Stepwise mutation of a minibinder against a Lactococcus phage gp6-like head-tail connector protein

The starting design is an 84-residue minibinder that lays its second and third helices against a largely helical surface of the phage gp6-like head-tail connector protein from Lactococcus. All structures and effects on binding described here are computed predictions, not laboratory measurements.

Target sequence: MTLEEIKTWVDNKLSAFKLRMRIGSNAEDKNLRQMLTSSATTLIRLTGARDLDDPTLVSLIFDRARYEYNDALDEFVGNYHEEINMLYVQYGLEGDADDNKPETGQE

Starting design: QSPEDNLVDKDYETVTYEEYLQREALAIKVKAWLSERRGKVEKRLAETGSPADAKMIAKIKDHEVKITKKLAKIRAAKAKAAAQ

From helix 2, binder L26, V30, W33 and L34 cover target L46, N85, M86, Y88 and V89. From helix 3, binder H63, K66, I67 and K70 meet the target between Y88 and E94. Each step mutates the parent sequence, the best binder so far, and is judged against it.

Step 1, V30F, enlarges a helix 2 valine resting on target N85 and Y88. The mutation is predicted to impair binding severely. No reliable pose emerges, perhaps because the site has no room for an aromatic ring.

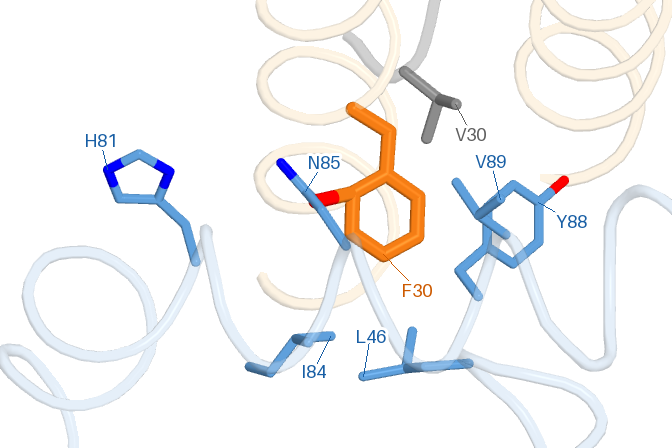
V30F near target N85, Y88 and V89, with the old side chain gray, the new one orange and target residues blue. The close-ups each come from a single predicted structure, whose polar contacts are dashed; the text goes by what most predictions agree on, which may be fewer bonds.

Step 2 is D5Y/E19V/K66R. Binder D5, in a loop, and E19, in helix 2, have no steady partners, while K66 lies against target L93. The combination is predicted to improve binding and becomes the parent sequence. R66 keeps the packing and adds a hydrogen bond to the target L93 backbone, and binder R23 gains one to the target R45 backbone. These bonds may help, although no single mutation can be credited.

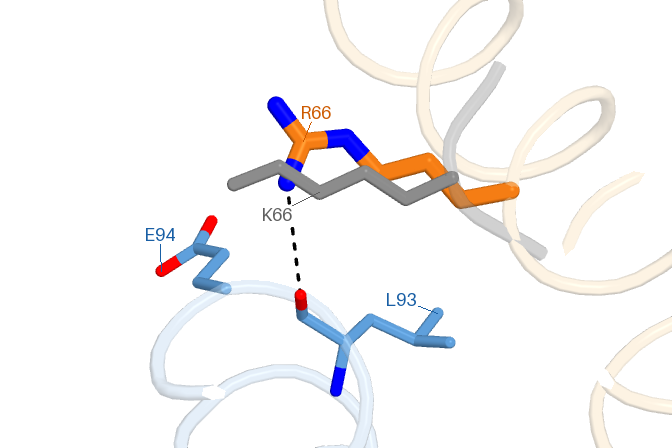
K66R beside target L93 and E94.

In step 3, L26R replaces a helix 2 leucine that contacts target L46 and Y88. It is predicted to impair binding greatly, and the binder cannot be placed with confidence. This hydrophobic patch probably cannot accommodate a charge.

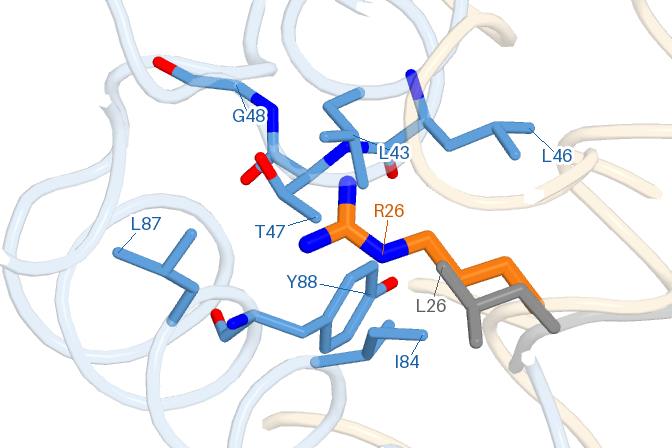
L26R among target L46, T47, I84 and Y88.

Step 4, R23D/V30Y/K70H, alters the arginine bonded to the target R45 backbone, the valine on target N85 and Y88, and a lysine that bonds to the target G92 backbone and pairs with target D99. Together they are predicted to impair binding sharply. No dependable pose remains. Tyrosine may crowd position 30 like phenylalanine, but the other mutations could also contribute.

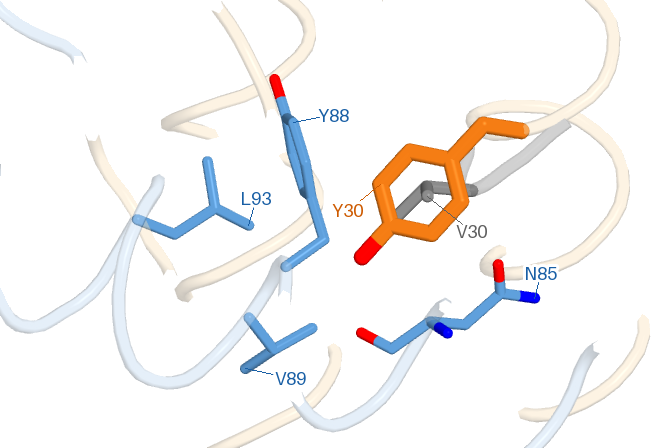
V30Y near target N85, Y88 and V89.

Step 5 makes V8T at a loop position with no regular target contact. This is predicted to improve binding and is carried forward. T8 only grazes target L3, but binder Y12 now settles on target L3, I6 and T41, suggesting an indirect benefit.

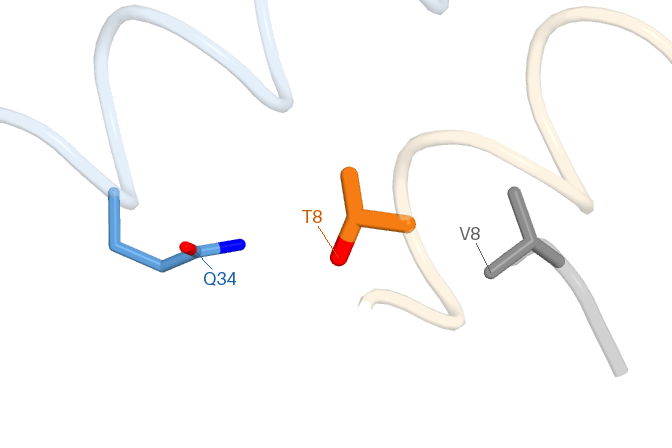
V8T with target Q34.

Step 6, N6D, puts a charge on another loop residue without a steady partner. Predicted binding is essentially unchanged, and the parent sequence stands. D6 brushes target Q34 and the binder L7 backbone bonds to target K7, apparently to little effect.

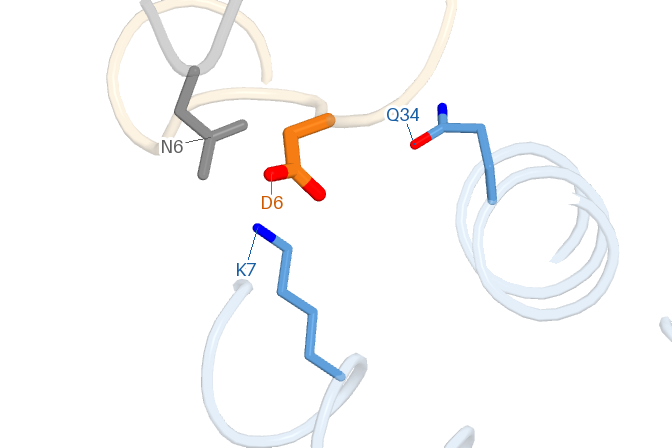
N6D with target K7 and Q34.

Step 7 is R66F/K70H, both in helix 3. R66 packs against target L93 and bonds to its backbone, while K70 engages the target G92 backbone and, in this parent sequence, target D96. The pair is predicted to impair binding severely, leaving no convincing pose. The rings probably cannot reproduce the hydrogen bonds of long, flexible basic side chains.

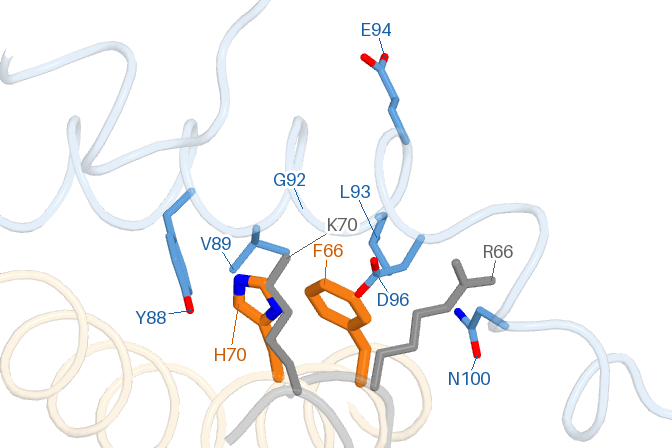
R66F/K70H around target G92, L93 and D96.

Step 8 introduces K10P/K29A/H63N. K10 in helix 1 has no steady partner, K29 in helix 2 skims target V77 and N85, and H63 lies on target V89 and E94, hydrogen bonding to the latter. The set is predicted to impair binding. The binder shifts, N63 meets target L93 instead, and binder Y12 loses its packing. The missing histidine contacts or a proline distorting helix 1 could be responsible.

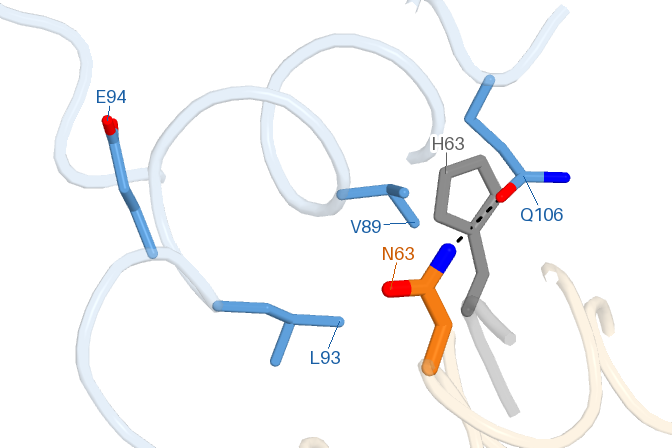
H63N near target V89, L93 and E94.

In step 9, W33K exchanges the helix 2 tryptophan covering target N85 and M86. Binding is predicted to be greatly impaired. No trustworthy pose is found, plausibly because lysine cannot replace the broad nonpolar face of the indole.

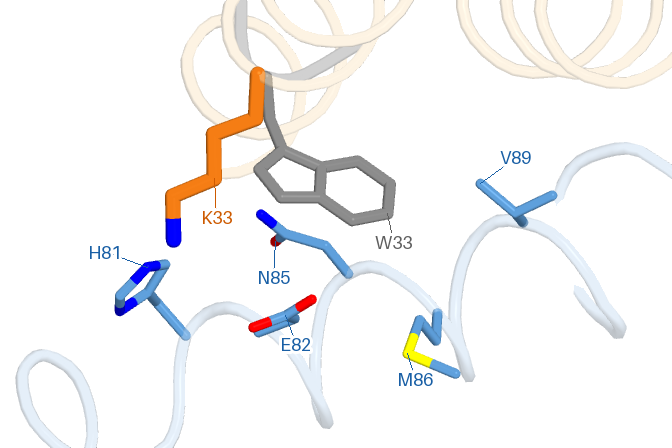
W33K beside target E82, N85 and M86.

Step 10, I67R, changes the helix 3 isoleucine seated on target Y88 and L93. It is predicted to impair binding severely, and the binder's placement becomes uncertain. As at position 26, a long charged side chain seems ill suited to a hydrophobic contact.

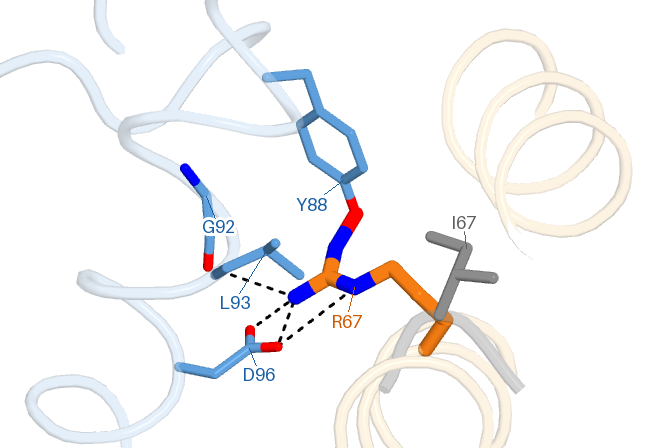
I67R with target Y88, G92 and L93.

Step 11 is V15D/K29A, involving a loop valine with no steady contact and the lysine that skims target V77 and N85. The pair is predicted to improve binding greatly, and both mutations enter the parent sequence. D15 forms a salt bridge with target R45, while A29 just reaches target N85. The pose shifts, and binder Y5 now packs against target L46 and V77 and bonds through its backbone to target R64. The salt bridge and the newly engaged loop are plausible causes, but neither mutation is tested alone.

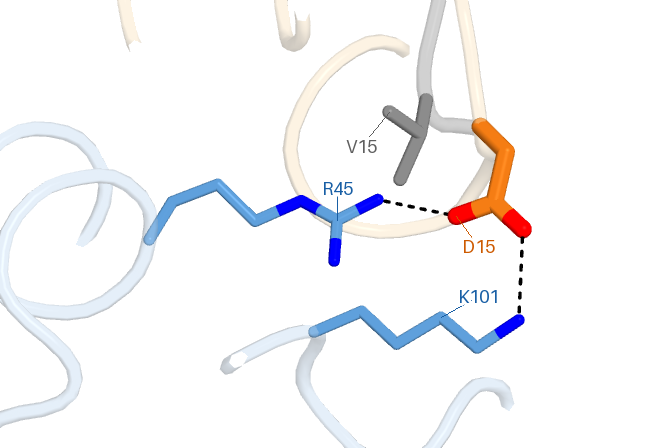
V15D with target R45 and K101.

Step 12 makes Y5R/D9E. Y5 lies on target L46, V77 and I84, and D9 in helix 1 touches target L3 and pairs with target K7. These mutations are predicted to impair binding strongly. In the altered pose, R5 has no steady partner, E9 only grazes target L3, and binder N6 and L7 lose their bonds to target R64 and T42, respectively. The N-terminal segment appears to lose its anchoring.

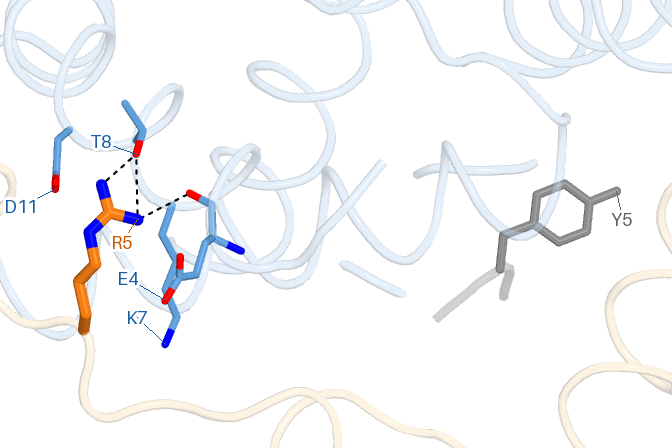
Y5R near target E4, K7, T8 and D11.

Step 13, D9L, changes only the aspartate that meets target L3 and K7. The model predicts a large impairment of binding. L9 finds no lasting contact, binder L7 stops packing on target T42 and R45, and binder D11 loses its backbone bond to target R45. The salt bridge at position 9 may hold this stretch in place.

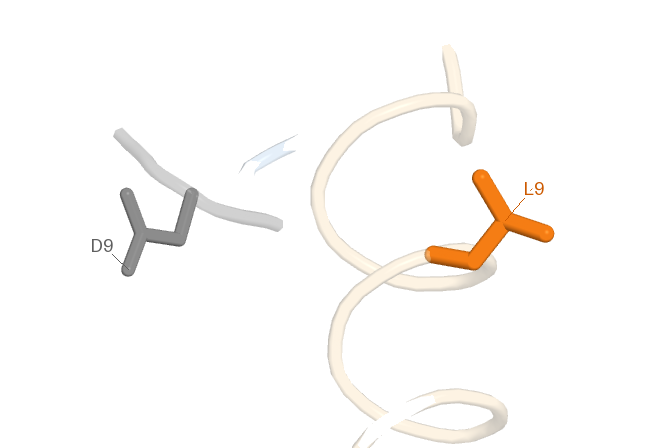
D9L, with no target residue close enough to be drawn.

In step 14, K70E reverses the charge of the lysine bonded to the target G92 backbone. This is predicted to impair binding severely. The binder moves, E70 pairs with target R45, and binder Y5 and L7 lose contacts. Glutamate cannot donate the original hydrogen bond, and its new salt bridge may favor a poorer arrangement.

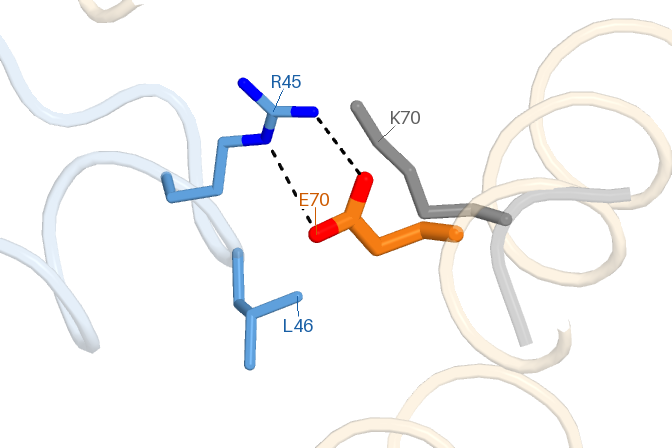
K70E with target R45 and L46.

Step 15, V19E/V30T, makes two helix 2 valines polar. V19 by now rests on target R45, and V30 on target N85 and Y88. Binding is predicted to be sharply impaired. The pose changes, E19 forms no steady contact despite its charge, T30 retains only target Y88, and binder Y5 loses contacts. Nonpolar packing probably matters at one or both sites.

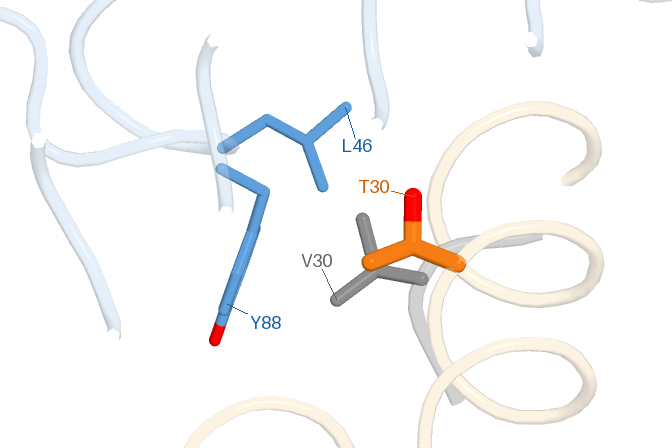
V30T beside target L46 and Y88.

Step 16 is Y5F/Y12M/K70A. Y5 sits on target L46, V77 and I84, and K70 bonds to the target G92 backbone. Y12 in helix 1 bonds to the target M1 backbone and nestles among target L3, I6, T41, I44 and R45. The combination is predicted to impair binding greatly. With the binder displaced, F5 merely brushes target S38, M12 has no steady partner and A70 meets target D96. Each mutation removes a hydrogen bond donor, which may matter, but their effects cannot be separated.

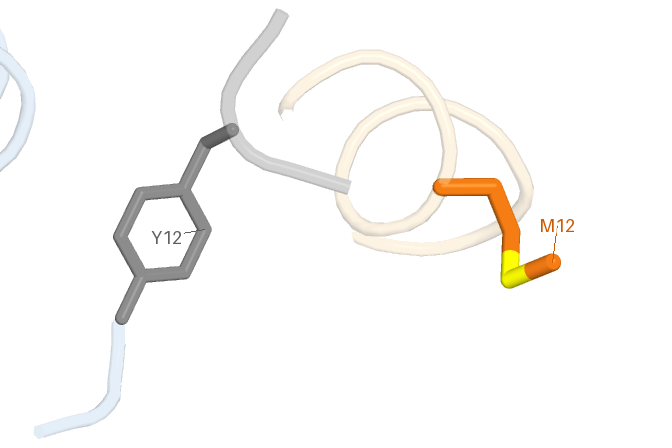
Y12M, with no target residue within drawing distance.

Step 17, Y5D/Y12F/H63N, changes the same two tyrosines and the histidine on target V89 and E94. It is predicted to impair binding severely. The pose shifts, D5 only skims target K7, and N63 moves to target L93. F12 keeps target I6, T41 and R45 but lacks the bond to target M1. Lost hydrophobic packing at position 5 and lost hydrogen bonds at 12 and 63 could all contribute.

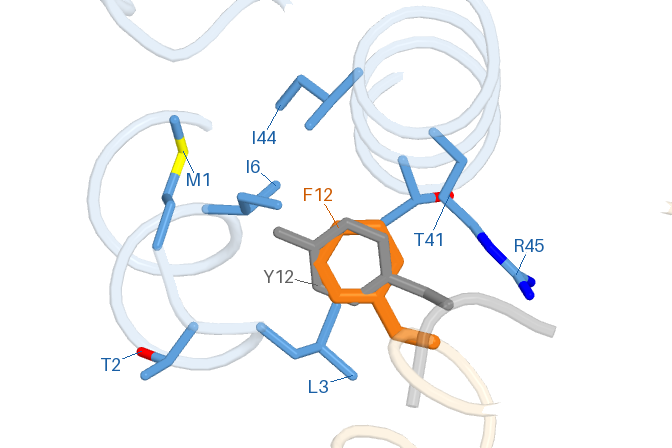
Y12F among target M1, L3, I6, T41 and R45.

The best design is that of step 11, carrying D5Y/V8T/V15D/E19V/K29A/K66R. These mutations are together predicted to improve binding greatly over the start, and the interface is modelled with confidence.

Final design: QSPEYNLTDKDYETDTYEVYLQREALAIAVKAWLSERRGKVEKRLAETGSPADAKMIAKIKDHEVRITKKLAKIRAAKAKAAAQ

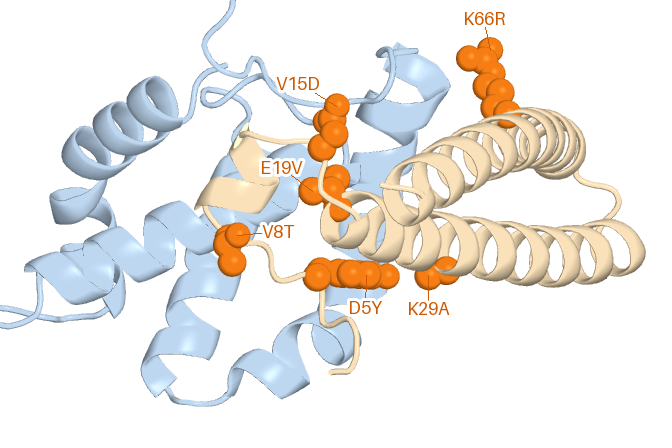
The whole final complex, with the target pale blue, the binder pale orange and side chains that differ from the start as orange spheres.

The predictions favor a hydrophobic core against target L46, N85, M86, Y88 and L93, formed by aliphatic binder L26 and I67, compact V30 and aromatic W33. Beside it they favor hydrogen bonding from binder H63 to target E94, and from basic binder R66 and K70 to the target backbone. They also favor an engaged N-terminal region, with binder Y5 and Y12 on largely nonpolar patches, acidic D9 and D15 facing target K7 and R45, and binder V19 against that same arginine. Support for binder positions 5, 12, 15, 19, 63 and 66 comes only from contacts and combined mutations. The clearest changes to avoid are positive charge at 26, 33 or 67, an aromatic ring at 30, a leucine for the aspartate at 9, and charge reversal at 70.